# A nanobody against a bacterial biotin/lipoyl attachment protein

The target, a bacterial biotin/lipoyl attachment protein or one domain of it: MATTEVTSEVIGSVWKVEKAAGDALAEGDLIMILESMKMEIPVEAPVAGTLSELKVAPEDSVEEDQVLCLIES

The starting binder, a 124-residue nanobody: QVQLVESGGGLVQPGGSLRLSCAASGFTTSTYTMAWFRQAPGKEREGVSWLGPRRSVRTYVDSVKDRFTISRHNANNTVYLQMNMLKPEDTAIYYCAALEELGFFRDESEVLYWGQGTQVTVSS

Co-folded model of the target and the binder:
């Protein structure tokens, strides 16, 4: 049992969230899309597991290295 | 030649903190998954934390979550493990490791390179 923190690689905002807490994830599943400098930045699951927590919502600002969500495996 | 050198281990009281360092040479840590494993007396070596090739993914086993923090400092090619709120159960030899791939890498069979280990003892 382990927890994976998925962080932002950019400064920007959350444009869309595609998954909800409790959803099962396969590696590569789209979790959310960030917007940075007018570009869409996909955030995909780096590991399979359960999306245990979303820490951000659409329109939230995000900073580099900010934890966006947690995956339980 | 590849080398991983751990340091920062020692004797600490319960509730205390230690920071382990893993200095890497012969490769760039930012292109690998870097990990810390530990082996307690009488037990199998187990993974405790992983840091992906980019800083966007950090993984912790539940027993150390919220107490341990893995990080990388690219300028000196060093990976750290900050260990807070230490417990006697954390007593072990801690090993730095490098792996090529993200995924379910809790199993040491995917480790490419090991450090020599540094002893951490948590005791009154």
């Amino acid at each position: 049992m382990a927890t994976t923190e998925v962080t932002s690689e950019v400064i920007g905002s959350v444009w869309k969230v595609e998954k909800a807490a409790g959803d099962a994830l396969a590696e590569g599943d789209l979790i959310m899309i960030l917007e940075s400098m007018k570009m869409e930045i996909p955030v995909e699951a780096p590991v399979a597991g359960t999306l245990s927590e979303l820490k951000v919502a659409p329109e939230d600002s995000v900073e580099e290295d900010q934890v966006l969500c947690l995956i339980e495996s | 030649q590849v080398q991983l050198v751990e340091s920062g281990g020692g004797l600490v009281q319960p509730g205390g903190s230690l920071r382990l360092s893993c200095a890497a040479s012969g490769f760039t840590t930012s292109t690998y998954t870097m990990a810390w494993f530990r082996q307690a007396p009488g037990k199998e070596r187990e993974g405790v934390s992983w840091l992906g090739p980019r800083r966007s993914v950090r993984t912790y086993v539940d027993s150390v979550k919220d107490r341990f923090t893995i990080s990388r400092h690219n300028a000196n090619n060093t990976v750290y493990l900050q260990m807070n709120m230490l417990k006697p159960e954390d007593t072990a030899i801690y090993y730095c490791a490098a792996l090529e791939e993200l995924g379910f890498f809790r199993d040491e069979s995917e480790v490419l390179y090991w450090g020599q280990g540094t002893q951490v003892t948590v005791s009154s």

The site centers on the target's N-terminal strand, A2 to S8, and its neighbors, including P46, V47 and the acidic E9, E27, E64 and D65. Binder residues S56, R58 and Y60 pair backbone to backbone with target T7, E5 and T3. Numbering is sequential along each chain, without an antibody scheme. All structures and outcomes here come from computer prediction, not from measurement.

## 1. S56->Y and E110->A

This mutant is predicted to bind worse than the starting design, which remains the current lead. In CDR2, S56 hydrogen-bonds to target T7 and E9, while E110 in CDR3 has no stable contact. The mutant cannot be placed reliably on the target, and neither edit can be singled out.

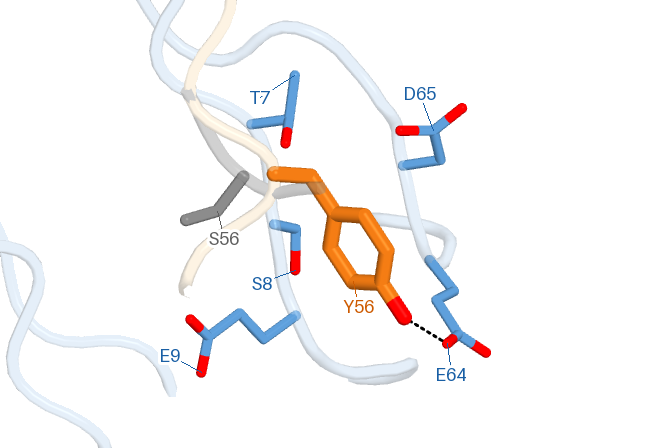
S56->Y near target T7, S8, E9, E64 and D65, with the old side chain gray, the new one orange and the target's residues blue. These views use one predicted model apiece and draw its polar contacts as dashes; only those that persist from model to model count as bonds in the text.

## 2. R58->S

The calculation strongly disfavors R58->S. This CDR2 arginine adds a salt bridge to its backbone pairing with target E5. Serine is short and uncharged, so losing that bridge may explain why no convincing complex emerges.

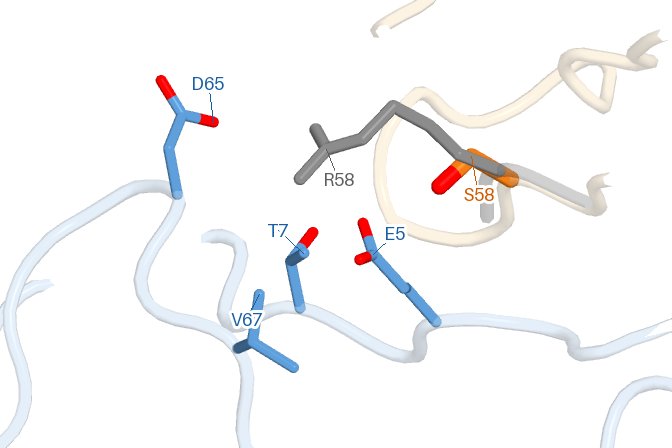
R58->S beside target E5, T7, D65 and V67.

## 3. S56->Y and R106->L

Together these edits are predicted to impair binding greatly. The serine bonded to target T7 and E9 is replaced, along with a CDR3 arginine that only grazes target M1. The resulting pose is too uncertain to show which change matters.

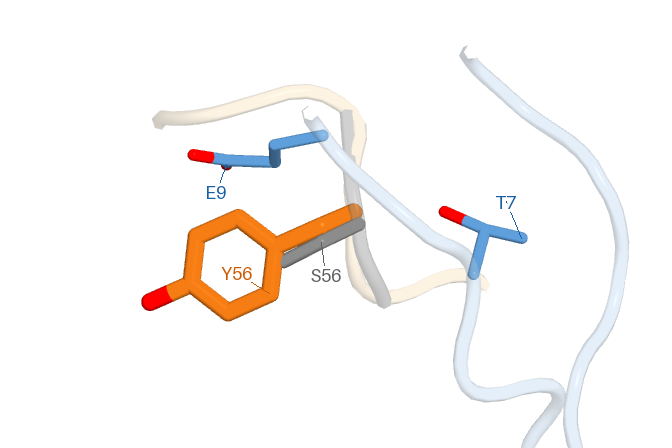
S56->Y with target T7 and E9.

## 4. T33->V and G103->S

The predicted effect is positive, and this mutant becomes the current lead. Position 33, in CDR1, makes no steady contact with either side chain. In CDR3, S103 brushes target E27 and V47, where glycine had no lasting contact, and its neighbor L102 now packs against V47. The loop may sit better, although the credit belongs to the pair.

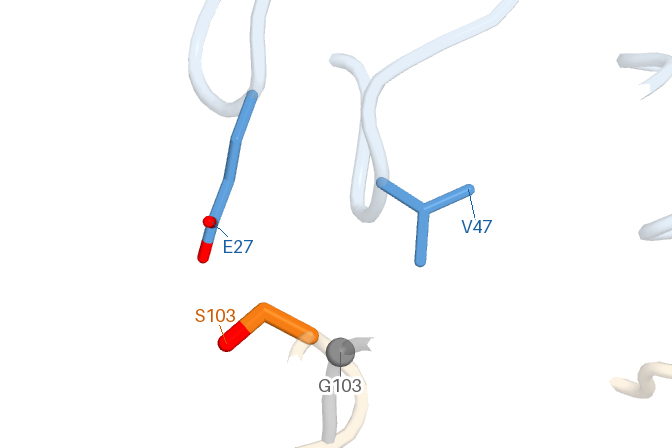
G103->S near target E27 and V47.

## 5. R58->Y

Tyrosine at 58 is predicted to bind much worse, and its pose is unreliable. It is large and can donate a hydrogen bond, but cannot replace the salt bridge to target E5. Since serine also fares badly, bulk alone seems insufficient and charge probably matters.

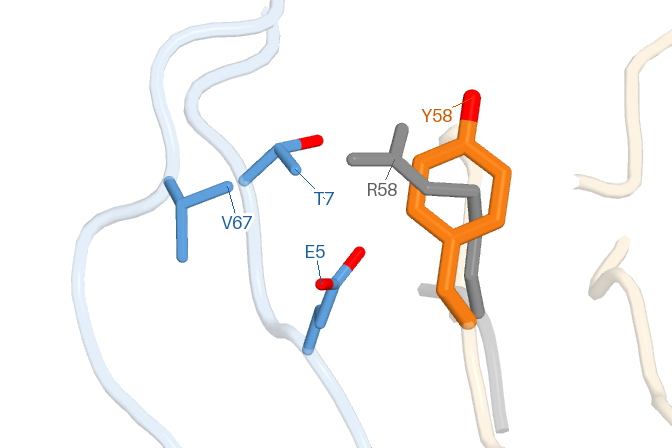
R58->Y laid onto the earlier design's pose, beside target E5, T7 and V67.

## 6. R55->K

This CDR2 edit is predicted to be neutral and is not kept. R55 rests against target D65 and forms a salt bridge with it, whereas lysine only skims T7 and E9. The bridge disappears at no evident cost, suggesting that it contributes little.

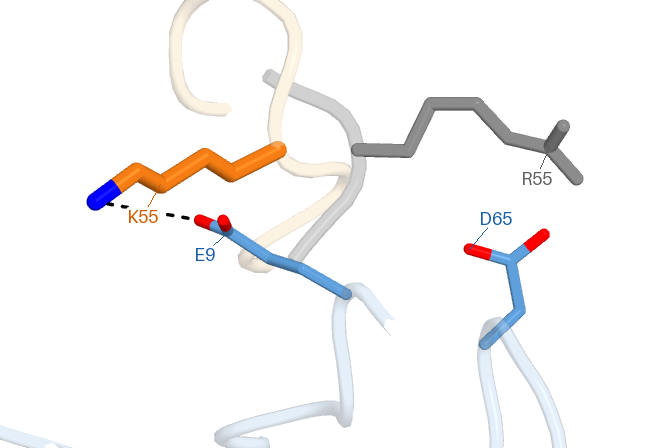
R55->K near target E9 and D65.

## 7. S56->Y and F104->S

The calculation favors this mutant, which becomes the current lead. Y56 keeps the backbone bonds to target T7, packs against S8 and E9, and trades serine's hydrogen bond with E9 for one with E64. The salt bridge to target D65 passes from binder R55 to R58.

In CDR3, F104 had already lost its starting contact with target V47, and serine has no stable contact either. Tyrosine's longer reach plausibly helps, but mutants 1 and 3 carry it too, so any benefit seems to depend on the accompanying residues.

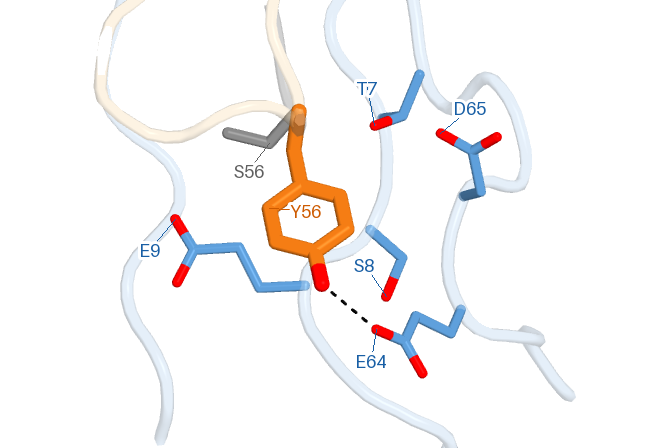
S56->Y among target T7, S8, E9, E64 and D65.

## 8. V33->I

V33->I is predicted to be highly deleterious. Valine has no steady target contact, so the interface does not explain why the mutant lacks a credible pose. Threonine and valine are similar in size, and the larger isoleucine may crowd the binder's own loops.

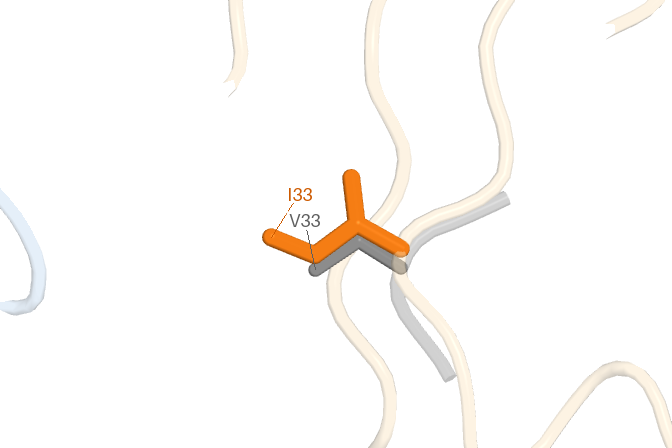
V33->I, with no target residue close enough to be drawn.

## 9. G52->S

This edit is predicted to improve binding and joins the current lead. Neither residue at this CDR2 position holds a contact with the target. The changes appear in CDR3, where F105 gains packing against target S73 and L102 loses it against P46. The effect is presumably indirect, perhaps because serine restricts a flexible backbone.

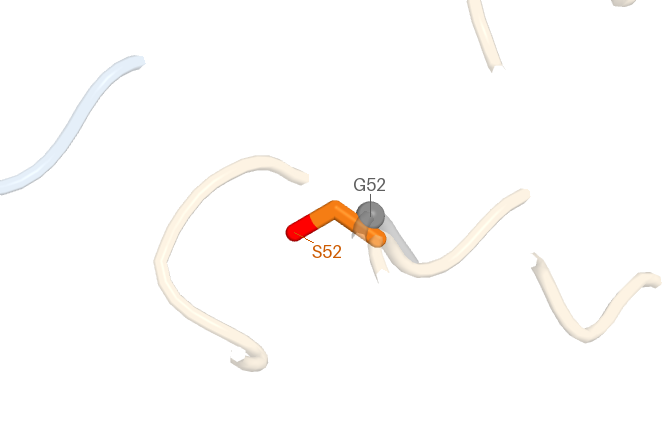
G52->S, with no target residue near enough to show.

## 10. R58->H and R106->M

The predicted effect is strongly negative, and no dependable pose is found. Histidine, mostly uncharged, is a poor substitute in the salt bridge to target E5. Methionine lacks the donors with which R106 now hydrogen-bonds to the backbone of target S73. The result agrees with the other replacements of R58, though either edit could contribute.

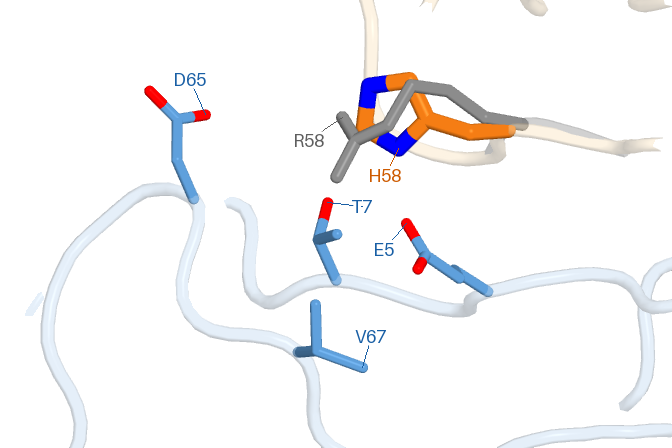
R58->H beside target E5, T7, D65 and V67.

## 11. P53->S

The P53->S mutant is predicted to bind worse. Neither side chain engages the target steadily, yet binder R55 loses a salt bridge to target E64, and Y56 stops packing on S8. Proline's rigid ring may hold CDR2 in a shape that positions these neighbors.

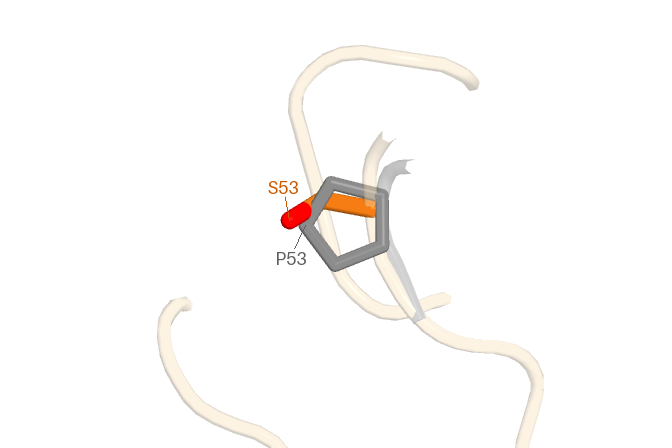
P53->S, with no target residue within drawing range.

## 12. L99->R

L99->R is heavily disfavored by the calculation. This CDR3 leucine has no persistent target contact, and the mutant's placement is uncertain, so contacts offer no explanation. A charge here may disrupt hydrophobic packing within the binder, however acidic the target is.

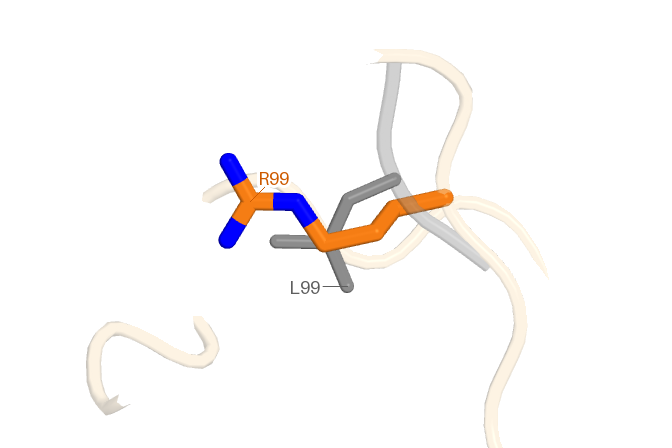
L99->R, with no target residue close enough to appear.

## 13. Y56->S and R106->Y

This pair is predicted to bind far worse. S56 keeps the backbone bonds to target T7 and regains its hydrogen bond to E9, but gives up tyrosine's contacts with S8 and E64. Y106 packs on target A2 instead of bonding to S73. The R55 bridge to E64 and the F105 packing on S73 also vanish, so the losses span both loops and cannot be assigned to one edit.

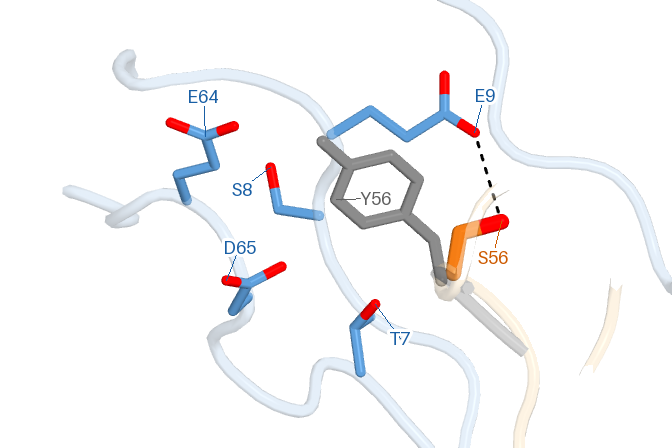
Y56->S among target T7, S8, E9, E64 and D65.

## 14. Y56->S and F105->L

These edits are predicted to impair binding severely. S56 retains only a backbone hydrogen bond to target T7. Where F105 packs against target A2, V47 and S73, the smaller leucine just grazes A2 and S73, and R106 loses its bond to S73. Both aromatic rings may be useful, but neither removal is tested alone.

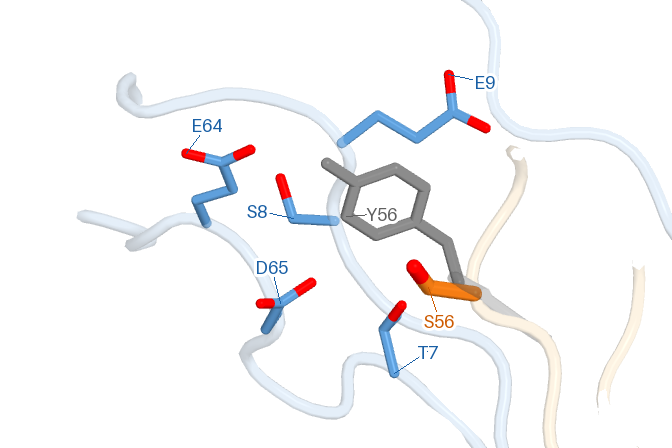
Y56->S near target T7, S8, E9, E64 and D65.

## 15. S103->L

The calculation strongly disfavors leucine at 103. Serine lightly touches target E27, P46 and V47, while leucine packs on E27. Y56 shifts its packing from target S8 to T7 and R106 gains a hydrogen bond to S73, but F105 comes away from A2 and S73. A bulky, nonpolar group beside the glutamate may displace CDR3.

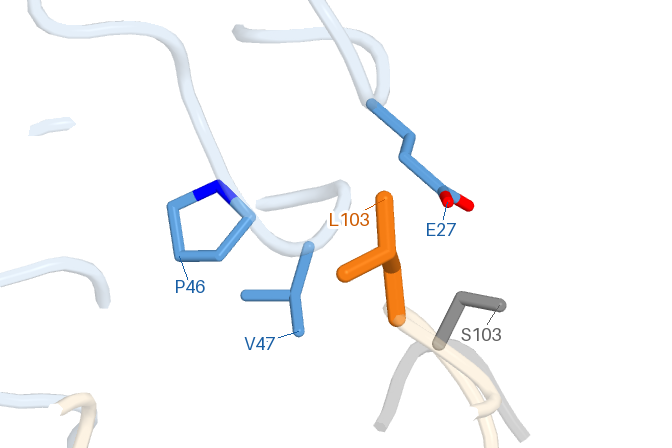
S103->L beside target E27, P46 and V47.

## 16. R55->G

R55->G is predicted to be beneficial and enters the current lead. Arginine forms salt bridges with target E64 and D65, while glycine makes no stable contact, so lost contacts alone would suggest the opposite outcome. As with lysine, these bridges appear dispensable. Glycine may let CDR2 turn more easily or leave room for Y56, which now also packs on D65.

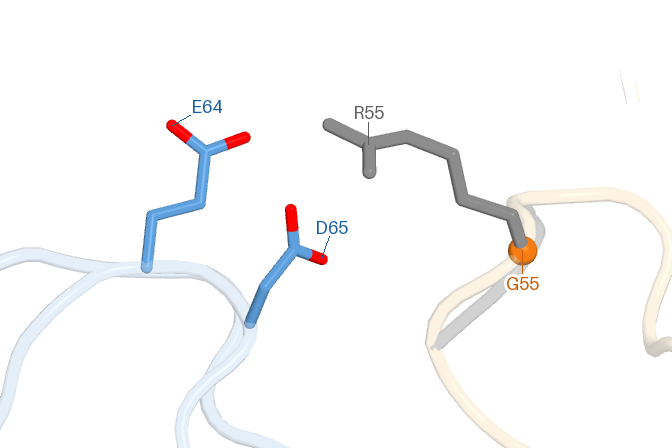
R55->G near target E64 and D65.

## The final design and what the target wants

Mutant 16 is the best overall, and is predicted to bind far better than the start, with a confidently modelled interface. It carries T33->V, G52->S, R55->G, S56->Y, G103->S and F104->S.

Its sequence: QVQLVESGGGLVQPGGSLRLSCAASGFTTSTYVMAWFRQAPGKEREGVSWLSPRGYVRTYVDSVKDRFTISRHNANNTVYLQMNMLKPEDTAIYYCAALEELSSFRDESEVLYWGQGTQVTVSS

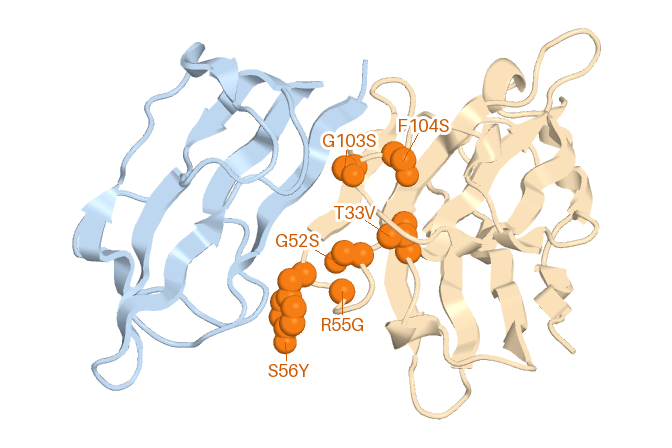
The whole final complex, with the target pale blue, the binder pale orange and the side chains that differ from the start as orange spheres.

The predictions favor a binder that pairs along the target's N-terminal strand, with Y56, R58, Y60 and D62 bonding to the backbone of target T7, E5, T3 and M1. They favor arginine at 58, facing E5, and, in this background, tyrosine at 56, lying over S8 and E9 and reaching E64. Binder R54 and K65 add salt bridges to target E9 and E5, while V57 packs on P46 and T59 on T4, although these positions are never varied.

In CDR3, the favored design sets hydrophobic L102 and aromatic F105 against target V47, with F105 also covering A2. The small, polar S103 hydrogen-bonds to E27, and R106 to the backbone of S73. Supporting these contacts, the calculation prefers V33, S52, P53, G55 and L99.

The predictions argue against replacing R58 or P53, enlarging residue 33 or 103, and placing a charge at 99. They also caution against treating every salt bridge as a gain: on this acidic surface, arginine is favored at 58, yet glycine is preferred at 55.